# Reading a nanobody's interface with rhodanese

The starting design is a nanobody that lays its CDR2 and CDR3 loops against a rhodanese from Pseudomonadota. All structures and binding effects here are computed predictions, not measurements.

Target: MPEDAWAMTNAGKAVLVDVRTAEERKFVGHVSGSAHVSWMFGASMVRNPRFLRELEATVAKDSLILLICRSGRRSAAAVEFARQAGFAHIYNVIGGFEGDLDDLQQRGHRNGWRHAGLPWIQD

Starting nanobody: QVQLQESGGGLVQAGGSLRVSCAASGRTSRLKATAWFRQAPGKEREFLAAMMVNGSTYYGDSVRGRFTISRDYAKNSVDLQLDGLRPEDTAVYYCAARTRWYSSYRESDFDYWGQGTQVTVSS

The predicted pose of the binder on its target:
């Protein structure tokens, strides 16, 4: 849950890693102090073939790592992938940054980091 | 590479104050955290405080309410204000820095170290 992820990250007991695109991070907004390693690129959603190399270069492998994306789907896939590569303490942030779509195709009304009122910044 | 240089140590009376500074040079754009540790004679290095790249701060238990970490933008340094000093605060104070994200503040979590600055508190 985003609230638990914030509490651990704010206490310095977890590393929050944004796995969205650089454009999402800059223009939609992001959590200040989060690391960034893209899981996929562009509108065509091309998987980043260097994801694991970049993650290992960015975050200590034995750390408690929390992955966040837009709504939790990309970050869930990234968690599964990284666990198979030996990241033992890696977890998904359920609901992501923006949250799930509602019946009117709008985000932020059901769940997510911003829905929970947690701190974030944008360009 | 990154080089760290501490300054501001010295001899001070019990109850006094001192400010130690850490200047970083070299390839500093990749630093994720700068921290202060100390080592008293015969003791292990002890984490005191950390300044994250986003400005967040974290403190070790032993410095609760007495030490304050801050960034001096004019000097481009990370400073530690030492207030209410006691003889047991006598130690070499070390600046440390890292380029990866970690969920802890162990000595082994830091890649770059200064030479240290001696702080001596007389009774």
């Amino acid at each position: 849950m985003p609230e638990d992820a914030w509490a651990m990250t704010n206490a310095g007991k977890a590393v929050l890693v944004d796995v969205r695109t650089a454009e999402e991070r800059k223009f939609v907004g992001h959590v200040s102090g989060s690391a960034h390693v893209s899981w996929m690129f562009g509108a065509s959603m091309v998987r980043n073939p260097r994801f694991l190399r970049e993650l290992e270069a960015t975050v200590a492998k034995d750390s408690l790592i929390l992955l966040i994306c837009r709504s939790g789907r990309r970050s869930a896939a990234a968690v599964e992938f990284a666990r198979q590569a030996g990241f033992a303490h890696i977890y998904n942030v359920i609901g992501g940054f923006e949250g799930d779509l509602d019946d009117l195709q709008q985000r932020g009304h059901r769940n997510g980091w911003r829905h929970a009122g947690l701190p974030w910044i944008q360009d | 590479q990154v080089q760290l240089q501490e300054s501001g140590g010295g001899l001070v009376q019990a109850g006094g104050s001192l400010r130690v500074s850490c200047a970083a040079s070299g390839r500093t754009s990749r630093l994720k955290a700068t921290a202060w540790f100390r080592q008293a004679p015969g003791k292990e290095r002890e984490f005191l405080a950390a300044m994250m790249v986003n400005g967040s701060t974290y403190y070790g238990d032993s410095v609760r309410g007495r030490f304050t970490i801050s960034r001096d933008y004019a000097k481009n340094s990370v400073d530690l204000q030492l207030d209410g000093l006691r003889p047991e605060d006598t130690a070499v104070y070390y600046c440390a820095a890292r380029t990866r994200w970690y969920s802890s503040y162990r000595e082994s979590d830091f890649d770059y170290w200064g030479q240290g600055t001696q702080v001596t508190v007389s009774s």

Numbering runs sequentially along each chain, without an antibody scheme. In CDR2, N54 rests on target S32 and G33, while Y58 hydrogen-bonds to the backbone of target T9 and N10. In CDR3, W101 lies across target V15, G33 to A35, T58 and V59. Nearby, the binder's S103 meets target S63 and L64, and its R106 forms a salt bridge with target D62.

Mutations are always in the nanobody. Each mutant is compared with the parent sequence, meaning the best design so far.

## The aromatic stretch of CDR3

Which binds more strongly, R100→L with Y102→G, or the parent sequence?

Prediction: Neither; they look about equivalent, and the parent stays. Leucine gives up arginine's hydrogen bond to the backbone of target E56 but packs along A57 to A60. Glycine only grazes target A60, where tyrosine rested. Elsewhere, binder Y58 loses target N10, and binder D109 nears the like-charged target D62. Gains and losses may cancel.

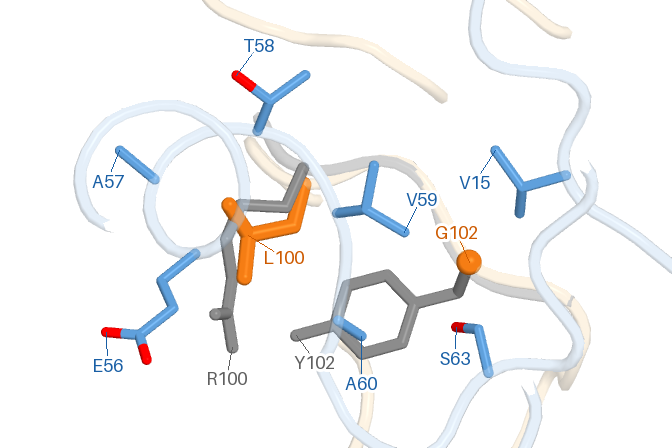
R100→L and Y102→G beside target E56 to A60, with old side chains gray, new ones orange and target residues blue. The close-ups each come from a single predicted structure, whose polar contacts are dashed; the text follows the consensus of the predictions, so the two can differ.

True or false: Y105→F weakens binding.

Prediction: True, it becomes weaker. The tyrosine only brushes target G12, yet removing its hydroxyl leaves no reliable docked model. So faint a contact does not explain the loss.

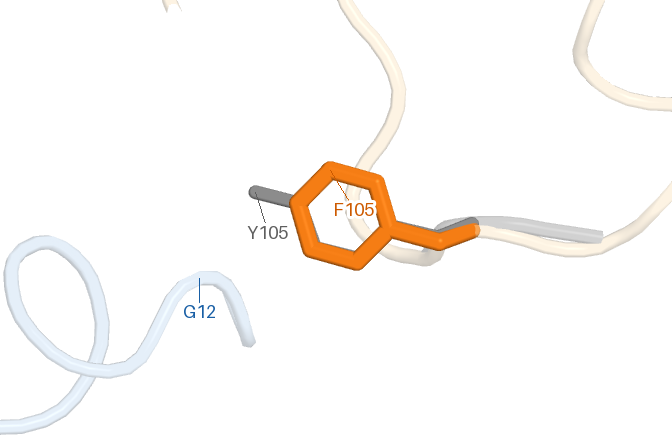
Y105→F next to target G12.

## CDR2 and the target's helix end

Is Y58→R with Y102→F positive, negative or null for affinity?

Prediction: Strongly negative, most likely. The binder's Y58 bonds to the target backbone and covers N10 to G12, while its Y102 leans on target A60. The mutant cannot be placed with confidence. Arginine may suit that small, uncharged patch poorly, but the two mutations cannot be separated.

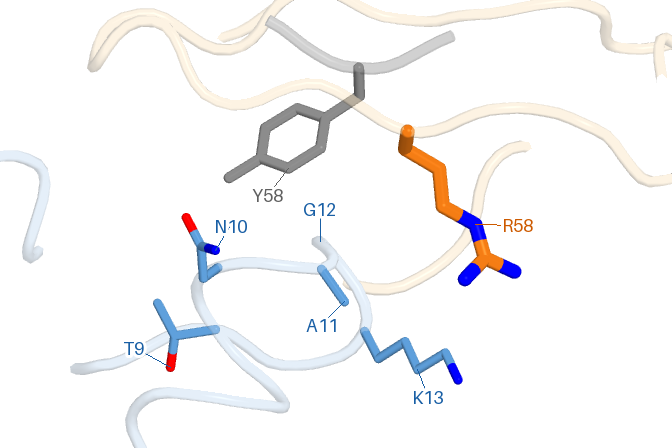
Y58→R beside target T9 to K13.

Rank N54→G against the parent sequence: which binds more strongly?

Prediction: The parent does. Asparagine packs against target S32 and G33, and the glycine mutant finds no dependable pose. In this background, that side chain may help seat CDR2.

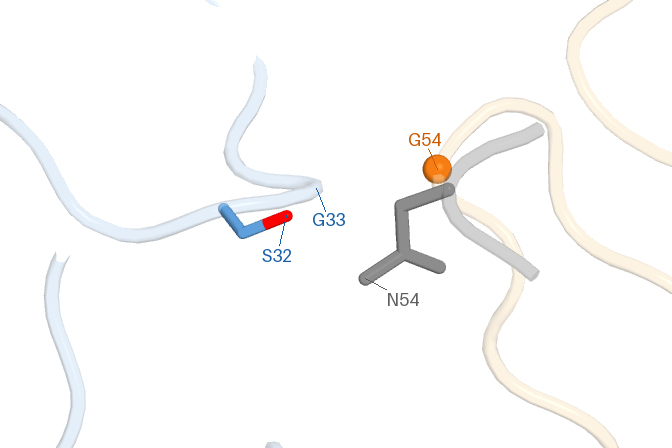
N54→G near target S32 and G33.

True or false: Y58→K makes a weaker binder.

Prediction: True, and by a wide margin. Lysine replaces the ring that covers target N10 to G12, and the docking becomes uncertain. As with arginine, a long, charged side chain seems a poor match here.

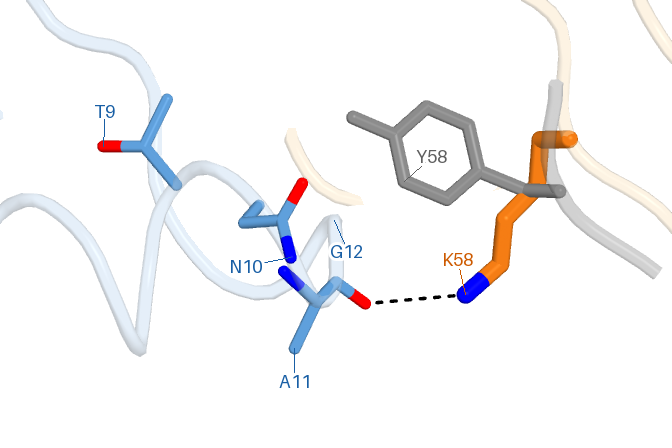
Y58→K beside target T9 to G12.

How does Y58→L with Y102→R rate for affinity?

Prediction: Very negative, most likely. Leucine cannot make tyrosine's hydrogen bonds to target T9 and N10, and arginine brings a charge to the position facing target A60. No convincing pose emerges, and either change could be responsible.

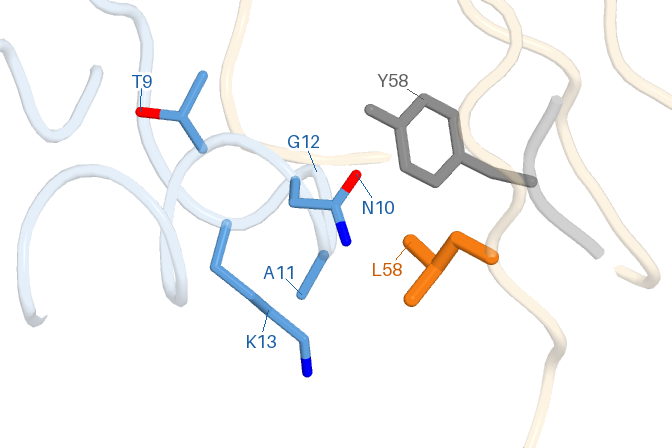
Y58→L beside target T9 to K13.

## CDR3 along the target's strand and loops

Which is the stronger binder, Y58→V with W101→Y, or the parent sequence?

Prediction: The mutant appears stronger and becomes the parent. Valine only skims target A11 and G12, so the old hydrogen bonds at binder position 58 are dispensable in this combination. Y101 loses tryptophan's packing on target G33 and S34 but keeps V15, A35, T58 and V59, along with the backbone bonds to T58 and A60.

Meanwhile, binder Y105 now packs on target G12 and bonds to its backbone. The smaller residues may let the loops settle differently, though neither mutation can claim the gain alone.

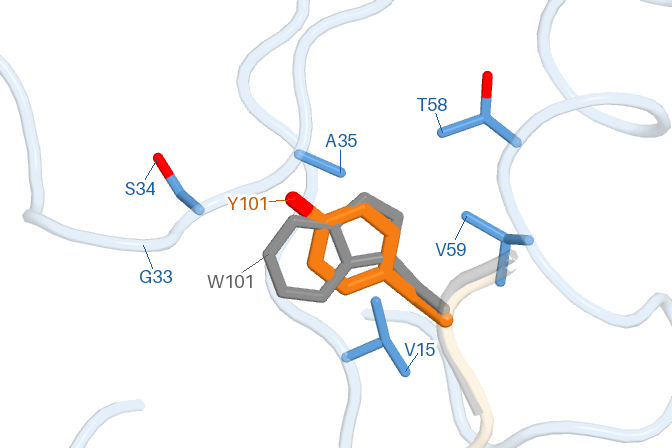
W101→Y among target V15, G33 to A35, T58 and V59.

True or false: Y101→Q with S103→R weakens binding.

Prediction: True, it becomes much weaker, with no trustworthy pose. Glutamine removes the ring from a largely nonpolar patch around target V15. Arginine replaces a serine tucked against target K13, A14 and S63 and bonded to the L64 backbone. Lost packing and crowding are both plausible.

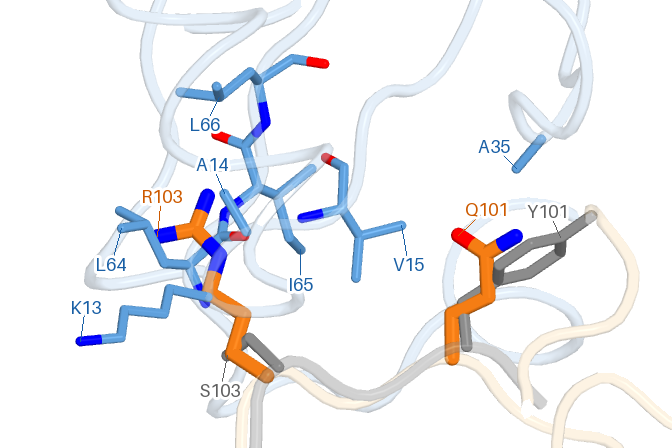
Y101→Q and S103→R laid onto the parent's pose, near target K13 to V15, A35 and L64 to L66.

Is R106→W positive, negative or null for affinity?

Prediction: Negative, most likely. Arginine's salt bridge with target D62 disappears, and tryptophan makes no lasting contact in return. This position seems to need charge more than bulk.

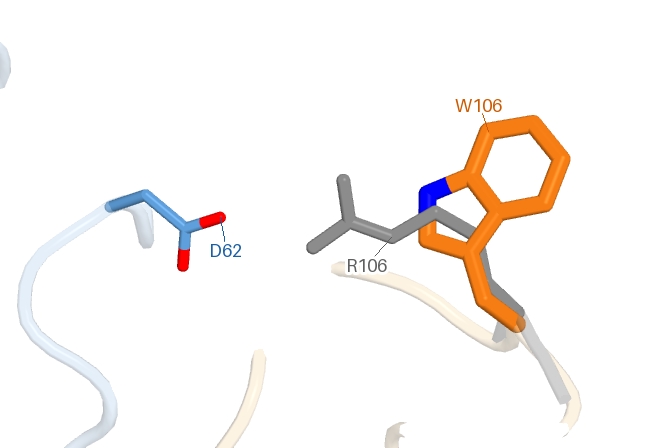
R106→W near target D62.

Rank Y101→G with S103→Y against the parent sequence.

Prediction: The parent binds far more strongly. Glycine strips away the side chain covering target V15, A35 and V59, while tyrosine puts a large ring in serine's place by target A14. The mutant has no settled pose, and the blame cannot be divided.

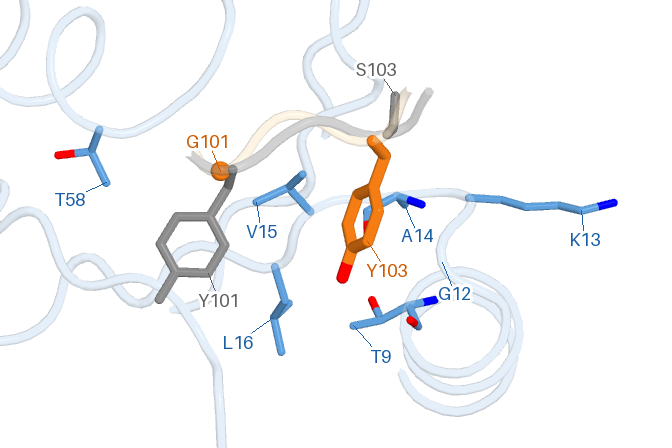
S103→Y and Y101→G laid onto the parent's pose, near target T9, G12 to L16 and T58.

True or false: S103→T lowers affinity.

Prediction: True, and sharply. Threonine keeps the hydroxyl and adds only a methyl group, yet no reliable pose remains. Serine's spot among target K13, A14, S63 and L64 is probably too tight for more, which also fits the arginine and tyrosine mutants.

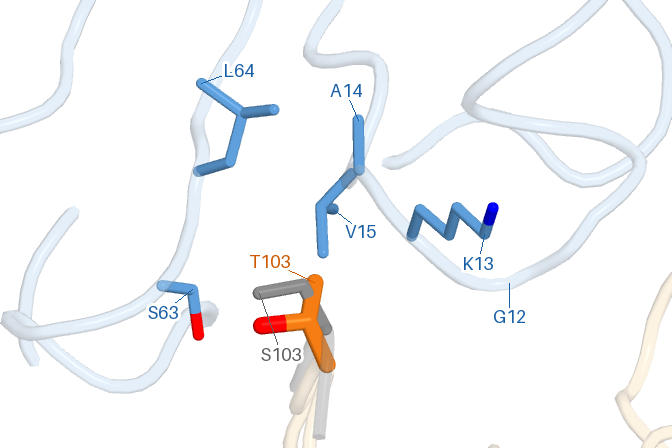
S103→T among target G12 to V15, S63 and L64.

How does Y105→P rate for affinity?

Prediction: Heavily negative, most likely. Proline offers neither the ring that lies on target G12 nor the hydroxyl to bond there, and it may distort CDR3. The mutant's placement is unresolved.

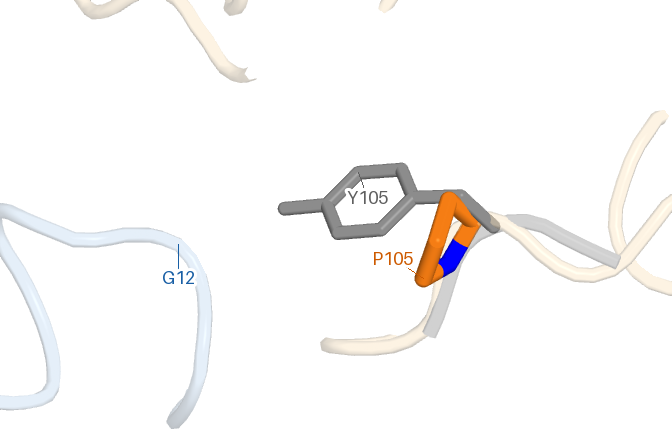
Y105→P laid onto the parent's pose, near target G12.

## Where the loops meet the target's glycines

Which binds more strongly, V53→I with Y105→D, or the parent sequence?

Prediction: The parent, by far. Isoleucine enlarges a residue that hardly reaches target G33, and aspartate swaps the ring on target G12 for a short, charged group. No credible pose results. Losing the ring is a reasonable suspect, but isoleucine is untested alone.

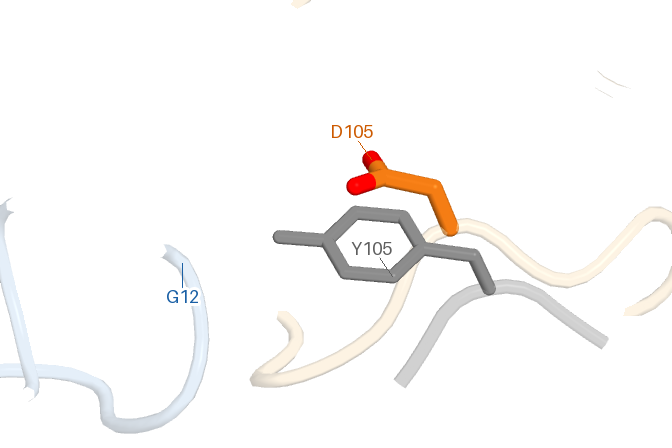
Y105→D next to target G12.

True or false: N54→G weakens the current parent sequence.

Prediction: False, it binds more strongly and becomes the new parent. Asparagine now only grazes target S32 and G33, as does glycine. Binder V53 gains packing on target G33, binder S56 on target N10 and binder Y101 on target S34, while binder S103 loses target K13.

The same mutation hurt earlier. With asparagine now contributing little, glycine's flexibility may let its neighbors move closer.

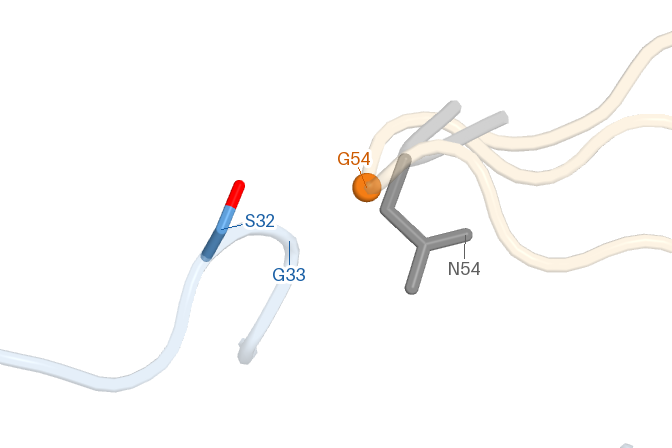
N54→G near target S32 and G33.

Is M52→L with Y105→F positive, negative or null for affinity?

Prediction: Positive, most likely, and both mutations carry forward. Leucine lightly touches target T9 and G12, where methionine had no stable contact. Phenylalanine loses the hydrogen bond to target G12 but still packs there. Binder V58 gains packing on target A11, and binder S103 on target K13 and L64.

Y105→F alone weakened the starting design, so the difference may come from leucine, the intervening mutations or both.

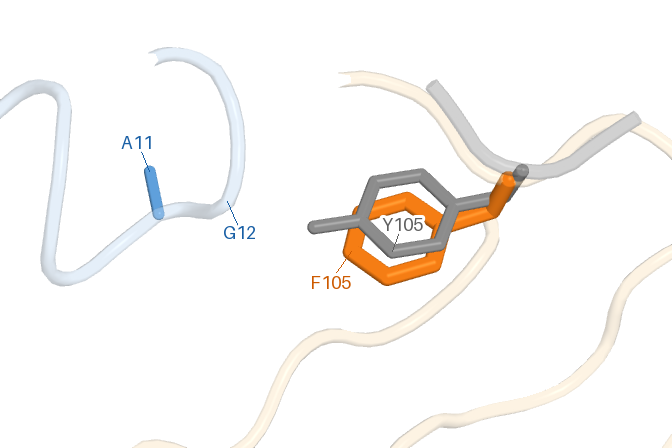
Y105→F beside target A11 and G12.

## The polar edges

Rank S56→D with R106→D against the parent sequence.

Prediction: The parent binds much more strongly. Binder D56 still rests on target N10 but loses serine's hydrogen bond. Binder D106 loses the salt bridge and carries the same charge as target D62. Both may contribute to the drop.

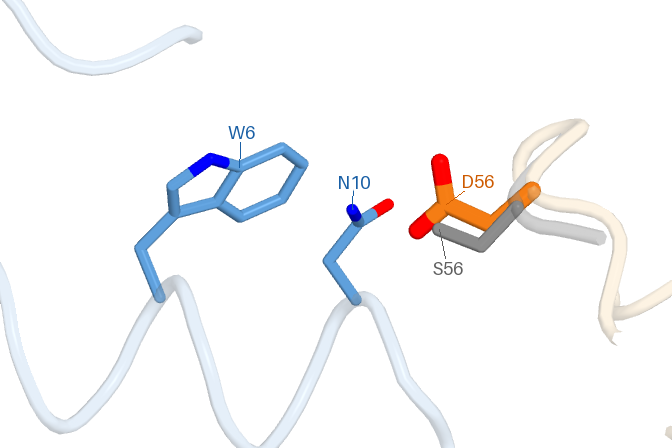
S56→D near target W6 and N10.

## What this rhodanese wants from a binder

The best design carries M52→L, N54→G, Y58→V, W101→Y and Y105→F. Its interface is modelled with confidence, and it is predicted to bind far better than the start.

Final nanobody: QVQLQESGGGLVQAGGSLRVSCAASGRTSRLKATAWFRQAPGKEREFLAAMLVGGSTVYGDSVRGRFTISRDYAKNSVDLQLDGLRPEDTAVYYCAARTRYYSSFRESDFDYWGQGTQVTVSS

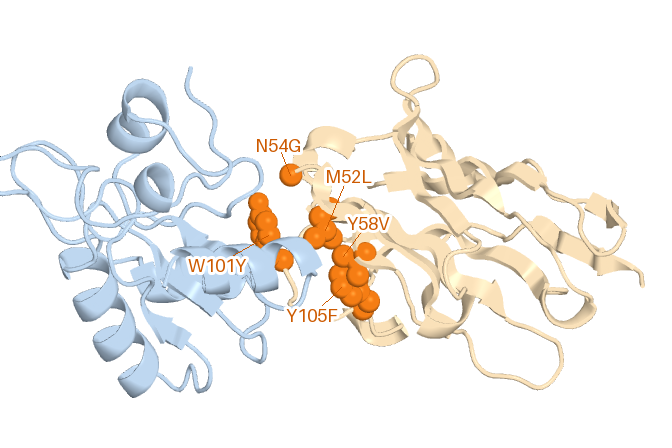
The final complex, with the target pale blue, the binder pale orange and side chains that differ from the start as orange spheres.

The predictions favor an interface carried by CDR3. An aromatic residue at binder position 101 covers target V15, A35 and V59 while its backbone pairs with target T58 and A60. Position 103 favors serine, 105 a ring over target G12, and 106 an arginine facing target D62. Positions 100 and 102 look more forgiving, having tolerated a joint replacement.

In CDR2, the predictions favor modest, uncharged side chains: V53 on target G33, S56 bonding to target N10 and V58 on target A11, with L52 and G54 alongside. Mutations at 54 and 105 depend on their surroundings, so they deserve retesting when the parent changes.

The changes the predictions disfavor are a long positive side chain at binder position 58, anything larger than serine at 103, loss of the ring at 105 and loss of the positive charge at 106.